Client: A phenylalanine sits on a loop of lymphocyte antigen 86, next to strands rich in hydrophobic side chains. I want to understand what a 76-residue minibinder needs at this site.

The target sequence is: MQTLTMTRFLTALLVWTLMAPGSGGRGRGTAWPTHTACRNEGLEVLYQSCDPLQDFGFSVDQCSKQLKPNLRIRLGIILREDIRELYLDISLISKGTSVLHYSYPICEADLPKFSFCGKKKGEQVYYAGPVNNPGFEIFKGEYQILLELYNEKRATVACANATVICS

The starting binder is: GSVNLNDPAGIIGVIITIVAVVMAFPKVKFNMEDFSPEDFPTAAKARKKFKEKFKEAGLEDHPYYEAIMDWLDEQA

The two are predicted to dock like this:
């Protein structure tokens, strides 16, 4: 079912790309709208799903360039894949080049760590809760961050291009 | 100290700290291989690693160093 739907969608995109000579890179930045996760004086956080098959919800409560130790976030997504294991890749991008790449195991098979670990395809993950941190003031600048979640089969669970603008 | 790095708040907090440090000090070439996940299983190990890196960079007087040390002491 889902495979057939994806195949038809990907086929249509491929044909369009081949027929439009100036559109060689069209599959990357055109799938989903850019969302504002938060906007307060001096700080703006934007994101766009880089998963061609789905968008997702993300917001930051009471965001500030003075990052609060008890910062709260909201995240909502419907799983396209089981997440017996779940891995996060973070890339910090500067002028088109990754200057940081960091991988972290969020769900591991040997211990329950989060209530969403082990959820199945078709289920919803919703998180509304704290992010415990030291409380930094974010330096002025524009930051681009690529975040990718993938499961034990290397299948994409979520993908985000995020832009943090601090003035 | 016992920062539980398998807890959502602890894991995200360490990741945010690493990202913030890299973003704040673009002229300091932190060796990112030194920030492996096993270096941060507890507040004590995280404290030791950040202390080493800030000393090597000459940044022990920076407000981020004190914020990180205070935060990790609170997790203990």
């Amino acid at each position: 079912m889902q495979t057939l739907t994806m195949t038809r969608f990907l086929t249509a995109l491929l044909v369009w790309t081949l027929m439009a000579p100036g559109s060689g890179g069209r599959g990357r930045g055109t799938a989903w709208p850019t969302h504002t996760a938060c906007r307060n004086e001096g700080l703006e956080v934007l994101y766009q799903s880089c998963d061609p098959l789905q968008d997702f919800g993300f917001s930051v409560d009471q965001c500030s360039k003075q990052l609060k130790p008890n910062l709260r976030i909201r995240l909502g997504i419907i799983l396209r894949e089981d997440i017996r294991e779940l891995y996060l890749d973070i890339s910090l991008i500067s002028k088109g080049t990754s200057v940081l790449h960091y991988s972290y195991p969020i769900c591991e098979a040997d211990l329950p760590k989060f209530s969403f670990c082990g959820k199945k395809k078709g289920e919803q993950v919703y998180y509304a809760g704290p992010v415990n941190n030291p409380g930094f003031e974010i330096f002025k600048g524009e930051y681009q961050i690529l975040l990718e979640l993938y499961n034990e089969k290397r299948a994409t669970v979520a993908c985000a291009n995020a832009t943090v603008i601090c003035s | 100290g016992s920062v539980n790095l398998n807890d959502p708040a602890g894991i995200i907090g360490v990741i945010i700290t690493i990202v913030a440090v890299v973003m704040a000090f673009p002229k300091v070439k932190f060796n990112m291989e030194d920030f492996s996940p096993e270096d941060f299983p507890t507040a004590a190990k995280a404290r030791k690693k950040f202390k080493e890196k800030f000393k090597e960079a000459g940044l022990e007087d920076h407000p981020y160093y004190e914020a990180i040390m205070d935060w990790l002491d609170e997790q203990a």

Consultant: That residue is the target's Phe136. Every structure and binding outcome here is computed, and none comes from an experiment. Each mutant is built on the best design so far, the template, and compared with it. The starting template has no reliably predicted placement on the target.

Client: Does A24L make this a better or a worse binder?

Consultant: A worse one, by prediction. Leucine adds hydrophobic bulk to the binder's first helix, but neither version docks convincingly, so contacts cannot explain the drop. Ala24 stays.

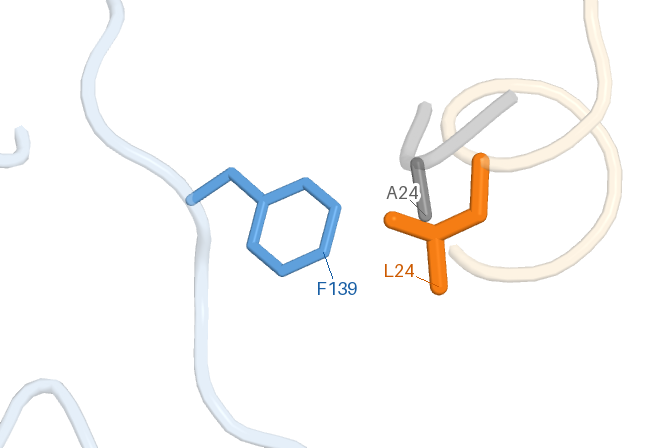
A24L is shown near target Phe139, with the old side chain gray, the new one orange and the target's residues blue. In every panel, a dashed line is a polar contact in that particular model; only those that persist from model to model count as bonds in the text.

Client: How would you classify M32S with T42S: enhancing, neutral or detrimental?

Consultant: Enhancing for predicted affinity. Both mutations lie in binder loops, and the complex now has a credible arrangement. Ser32 hydrogen-bonds to the backbone of target His101, while the binder's Ser42 makes no lasting contact. A small hydroxyl plausibly suits exposed strand backbone better than methionine does, though neither mutation is tested alone. This mutant becomes the template.

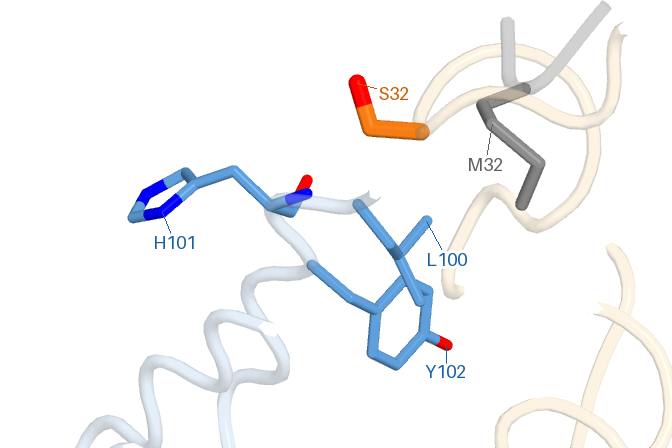
M32S is shown with target Leu100, His101 and Tyr102.

Client: Does A24S with I68L leave binding unchanged?

Consultant: Yes, predicted binding is about the same. In the first helix, Ala24 rests against target Phe139, whereas serine meets target Phe136 and hydrogen-bonds to the Glu137 backbone. In the third helix, position 68 trades target Pro134 for Phe136. Elsewhere, binder Asp7 gains contacts while Pro8 and Ala9 lose some, so the exchanges may cancel. Neither mutation is kept.

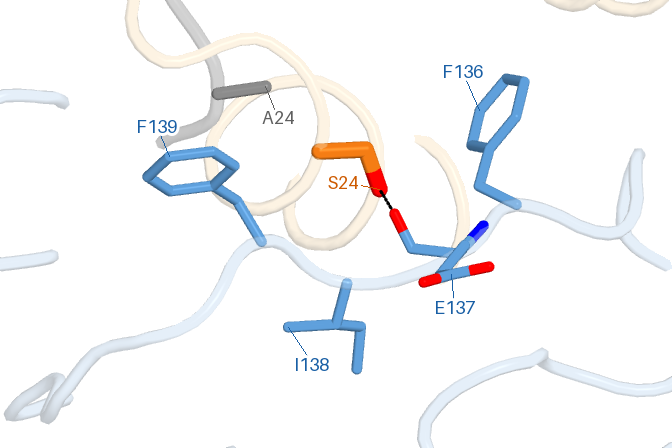
A24S is shown with target Phe136, Glu137 and Phe139.

Client: Is the combination of V19M, M23F and P37M a gain in affinity?

Consultant: No, it reduces predicted affinity. In the template's first helix, Val19 and Met23 lie against target Leu92, with Met23 also reaching target Tyr143. The binder's loop residue Pro37 meets target Tyr104 and Pro105. The mutant has no dependable placement. Larger side chains may crowd the helix face, or losing proline may loosen the loop. The template stands.

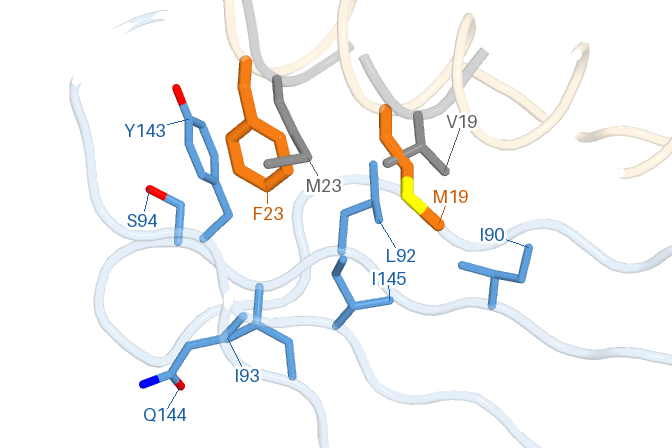
M23F and V19M are shown with target Ile90, Leu92, Tyr143 and Ile145.

Client: Would A20R with F35R give a better or a worse binder?

Consultant: A far worse one, as modelled. Ala20 in the first helix sits against target Phe136, while the binder's loop residue Phe35 lies against target Tyr102 and hydrogen-bonds to it through its own backbone. With the arginines, the docking becomes uncertain. Long, charged side chains probably fit poorly against these aromatic rings, and both are discarded.

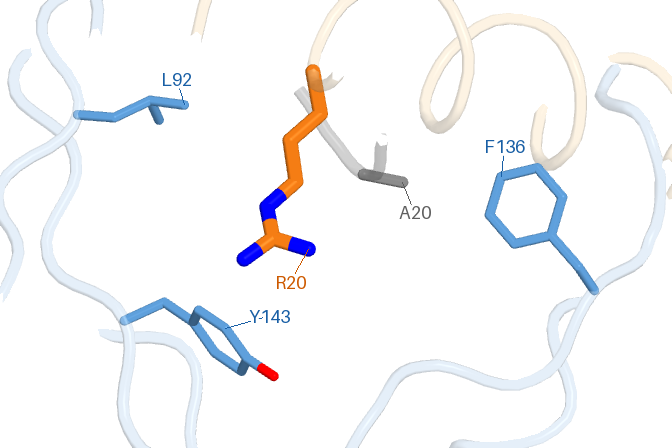
A20R is laid onto the earlier design's pose, beside target Leu92, Phe136 and Tyr143.

Client: Classify I15R, I16M and F40M together: enhancing, neutral or detrimental?

Consultant: Detrimental, the prediction says. In the first helix, Ile15 nestles against target Ile90, and Ile16 grazes target Leu67 and Val131. The binder's loop residue Phe40 brushes target Tyr102. The mutant cannot be placed with confidence and is dropped. Burying arginine among hydrocarbons is a likely cost, but the methionines may contribute.

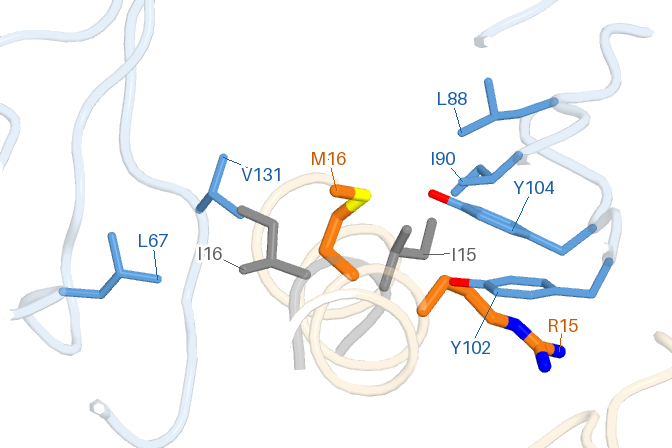
I15R and I16M are shown with target Leu67, Leu88, Ile90 and Val131.

Client: Is binding unchanged by N6D, D7L and Y64V?

Consultant: No, it is expected to go down. In the binder's opening loop, Asn6 contacts target Lys113 and Asp7 skims target Phe114. Tyr64, in the third helix, lies against target Phe136, Glu137 and Phe139 and hydrogen-bonds to the Glu137 backbone. Valine lacks both that reach and the hydroxyl, which may help explain why no clear binding mode remains, although the loop's charge also moves. The template is retained.

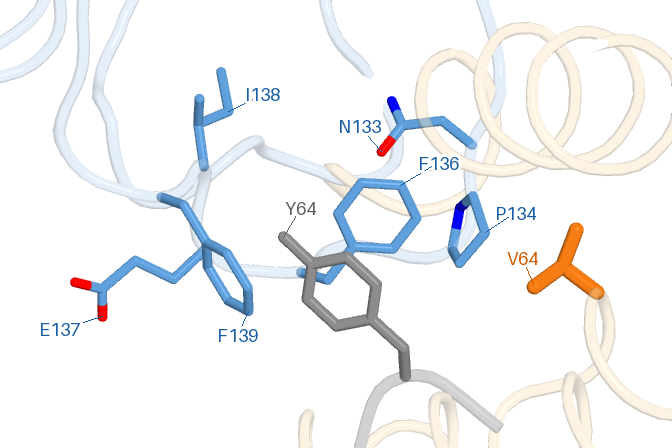
Y64V is laid onto the earlier design's pose, beside target Phe136, Glu137 and Phe139.

Client: Does A9E with W71D gain affinity?

Consultant: No, computed affinity falls. The binder's loop residue Ala9 touches target Pro130 and shares a backbone hydrogen bond with target Asn132. Tryptophan 71 of the third helix covers target Asn132, Asn133 and Pro134. The mutant has no trustworthy docking, perhaps because it removes a broad ring and brings acidic groups to a closely fitted loop. It is set aside.

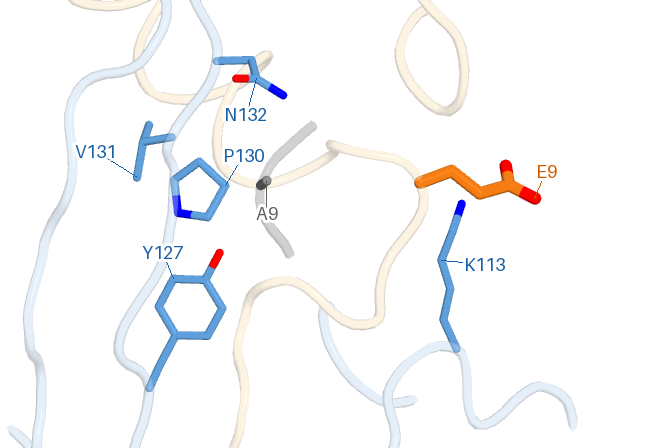
A9E is laid onto the earlier design's pose, beside target Pro130, Val131 and Asn132.

Client: Could you assess whether I18H with I68N makes the binder better or worse?

Consultant: Far worse, by prediction. Ile18 in the first helix lightly contacts target Leu100 and Tyr102, and Ile68 in the third rests on target Pro134. Both replacements are more polar, and the placement becomes unreliable. They may weaken hydrophobic packing at the interface or within the binder itself. Both isoleucines stay.

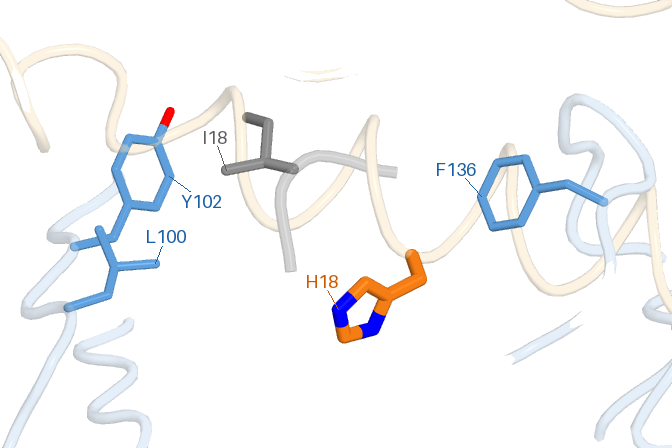
I18H is laid onto the earlier design's pose, beside target Leu100, Tyr102 and Phe136.

Client: Are G13Y, T17V and W71Y together enhancing, neutral or detrimental?

Consultant: Detrimental to modelled affinity. In the first helix, Gly13 just reaches target Val131 and Asn132, and Thr17 meets target Pro134 and Phe136. The binder's Trp71 lies along the same target loop. Tyrosine may be too large in place of glycine and too narrow in place of tryptophan, while valine removes a hydroxyl. With no convincing complex, these effects cannot be separated. The template holds.

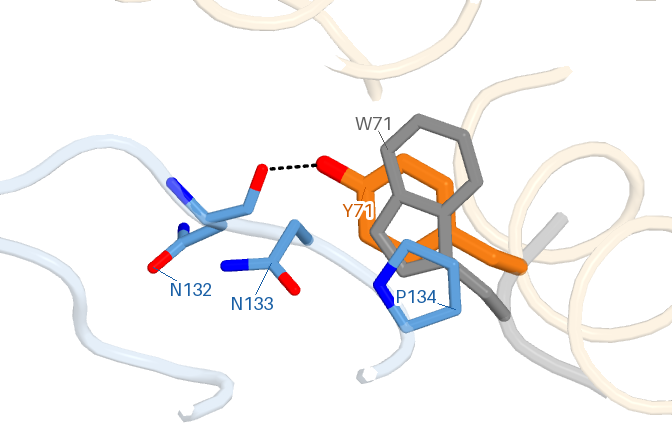
W71Y is shown with target Asn132, Asn133 and Pro134.

Client: Does G10V leave binding as it is?

Consultant: No, predicted binding goes up. Gly10 in the first helix has no persistent target contact, whereas valine brushes target Asn132. Binder Ile15 also gains target Tyr104, while binder Pro8 and Tyr64 lose target Tyr127 and Phe139, respectively. So light a new contact hardly explains the gain; replacing flexible glycine may steady the helix. Val10 joins the template.

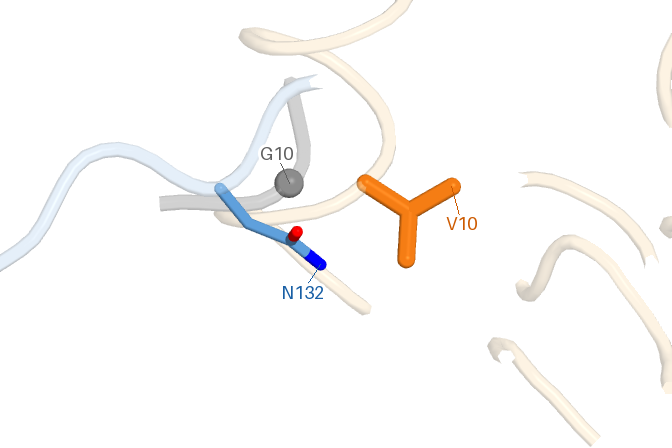
G10V is shown with target Asn132.

Client: Is V19I with I68V a gain-of-affinity pair?

Consultant: No, it lowers the expected affinity. Binder Val19 contacts target Ile90, and isoleucine adds target Leu92. Shortening binder residue 68 moves its contact from target Pro134 to Phe136. The contacts do not clearly explain the loss, and touching more residues evidently need not mean fitting better. The pair is not adopted.

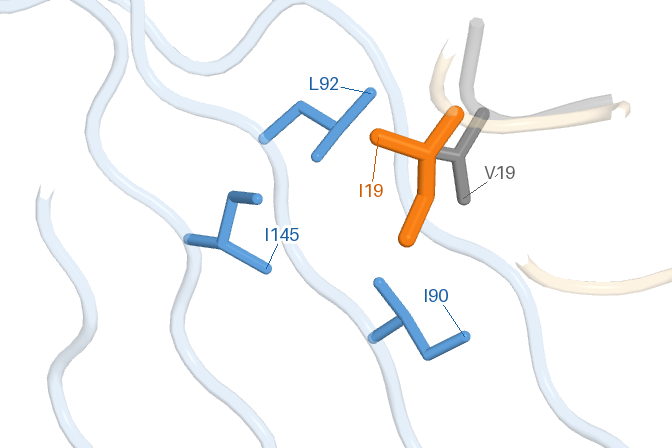
V19I is shown with target Ile90, Leu92 and Ile145.

Client: Do N6Q and A43P turn this into a better or a worse binder?

Consultant: A worse binder, as computed. Binder Asn6 only grazes target Lys113, while glutamine pairs backbones with it and leans on target Phe114. Position 43, in the second helix, makes no steady target contact either way. The binder shifts: its Ile12, Val21 and Met23 gain target Ile73, Phe136 and Ile138, respectively, but its Ile15 leaves target Tyr104, Thr17 leaves target Phe136, and Phe35 loses its hydrogen bond to target Tyr102. Proline may disturb the helix, though that is not isolated. Neither mutation carries forward.

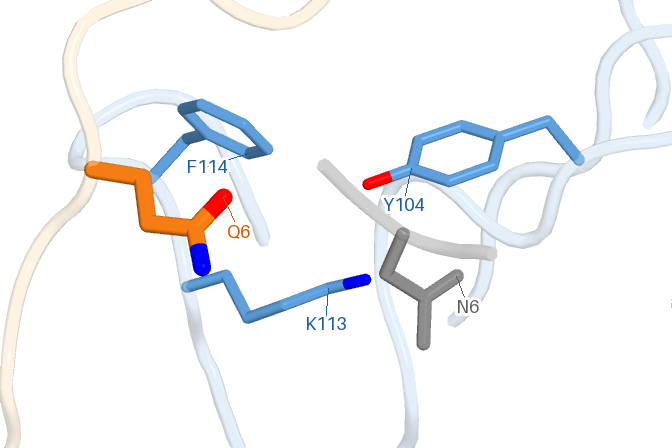
N6Q is shown with the old binder laid onto the new pose, beside target Tyr104, Lys113 and Phe114.

Client: How do you classify N31S, F40L and I68V together?

Consultant: Strongly enhancing, in the prediction. The binder's loop residues Asn31 and Phe40 have no stable target contact in the template. Now Ser31 skims target Tyr102, and Leu40 settles against target Tyr104. Binder Val68 keeps target Pro134 and adds Phe136.

Elsewhere, binder Ile18 and Pro26 gain packing against target Leu100 and Val99, and binder Ser32 bonds to the backbone of target Ser103. Binder Thr17 loses target Pro134, and Phe35 loses its bond to target Tyr102. Leucine may let the loop fit the strand more closely. Since I68V also appears in a losing pair, the credit belongs to the combination, which becomes the template.

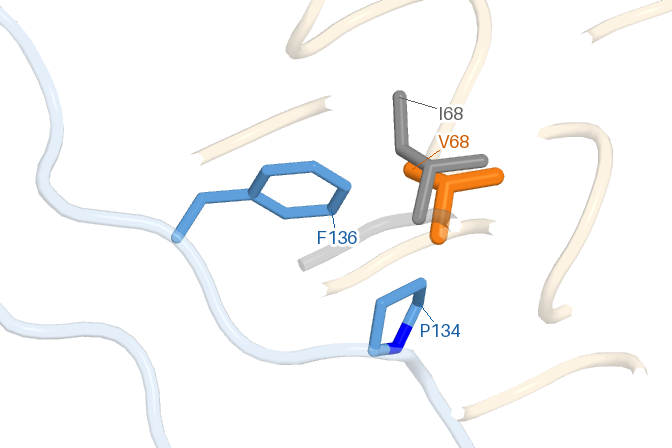
I68V is shown with target Pro134 and Phe136.

Client: Does binding stay the same with F25N and E74A?

Consultant: No, modelled binding rises. The binder's loop residue Phe25 has only glancing contact with target Phe139, and asparagine has none that persists. Position 74, in the third helix, has no steady target contact before or after. New hydrogen bonds link the backbone of binder Gly1 to that of target Tyr126, and the backbone of binder Ala9 to target Asn132. The benefit seems indirect, perhaps from alanine's preference for helices or asparagine's ease in turns. Both enter the template.

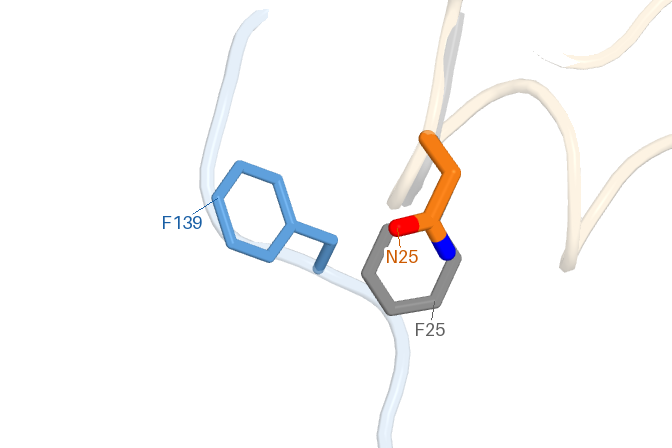
F25N is shown with target Phe139.

Client: Does S32V with E38D improve affinity?

Consultant: No, predicted affinity drops sharply. Binder Ser32 fits against target Ser103 and hydrogen-bonds to its backbone, whereas valine, lacking a hydroxyl, merely brushes target His101. Shortening the binder's loop residue Glu38 removes a faint contact with target Leu111. Binder Phe35 regains target Tyr102, but Gly1 loses its bond to target Tyr126, and Val3 loses target Phe116 and Val125. This fits a need for serine's hydroxyl, though E38D may share the blame. The template remains.

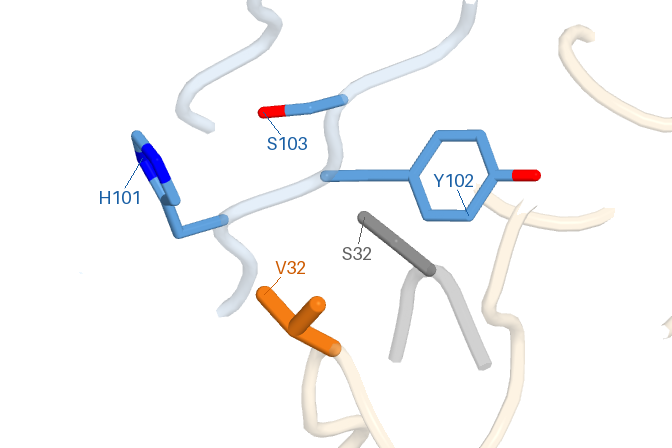
S32V is shown with target His101, Tyr102 and Ser103.

Client: Is the binder better or worse with V19E?

Consultant: Far worse, by prediction. From the first helix, Val19 lightly touches target Ile90, Leu92, Leu100 and Ile145. Glutamate would put a charge in that hydrophobic patch, probably shedding water without finding a polar partner, and no reliable docking survives. Val19 stays.

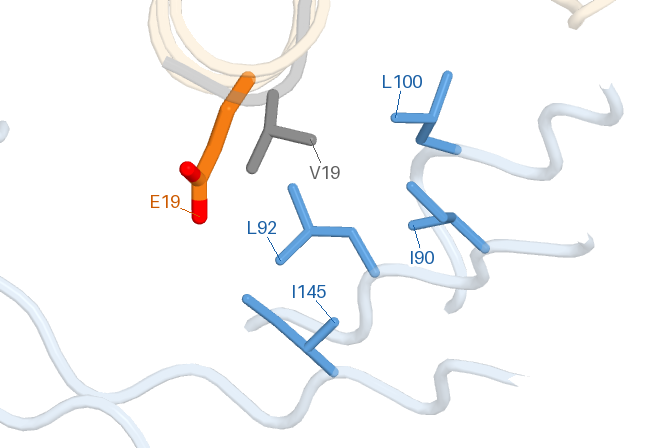
V19E is laid onto the earlier design's pose, beside target Ile90, Leu92, Leu100 and Ile145.

Client: Which design comes out best overall?

Consultant: The one carrying G10V, F25N, N31S, M32S, F40L, T42S, I68V and E74A. It is predicted to bind far better than the start, with a confidently modelled interface.

Its sequence is: GSVNLNDPAVIIGVIITIVAVVMANPKVKFSSEDFSPEDLPSAAKARKKFKEKFKEAGLEDHPYYEAVMDWLDAQA

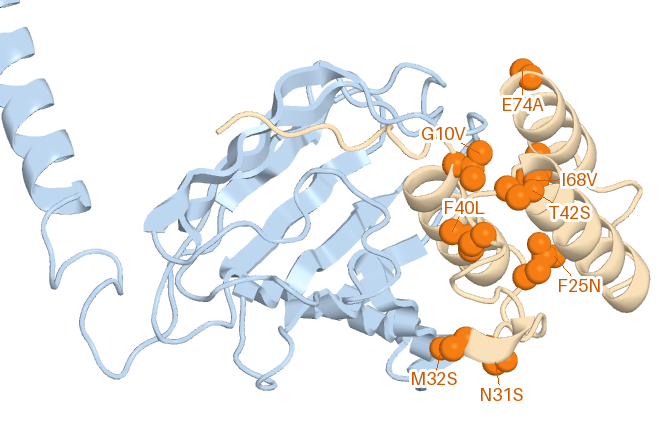
The whole final complex is shown with the target pale blue, the binder pale orange and the side chains that differ from the start as orange spheres.

Client: What does this target want from a binder?

Consultant: The predictions favor a largely hydrophobic first helix. The binder's Ile15, Ile18, Val19, Val22 and Met23 face the target strands around Leu88, Leu92 and Leu100, while its Ile11 and Ile12 meet target Phe114. Target Phe136 is surrounded by the binder's compact Thr17, Ala20 and Val68 and its aromatic Tyr64, and the broad ring of binder Trp71 covers target Asn132 through Pro134.

Around that core, they favor backbone pairing of binder Gly1 and Val3 with target Tyr126, a small hydrogen-bonding serine at binder position 32, and leucine at 40 against target Tyr104. They disfavor charge on the hydrophobic face, most clearly at binder position 19. On the less certain evidence of combined mutations, they also disfavor enlarging positions 19 and 23, making 18 and 68 polar, shrinking the aromatics at 64 and 71, and removing the hydroxyl at 32.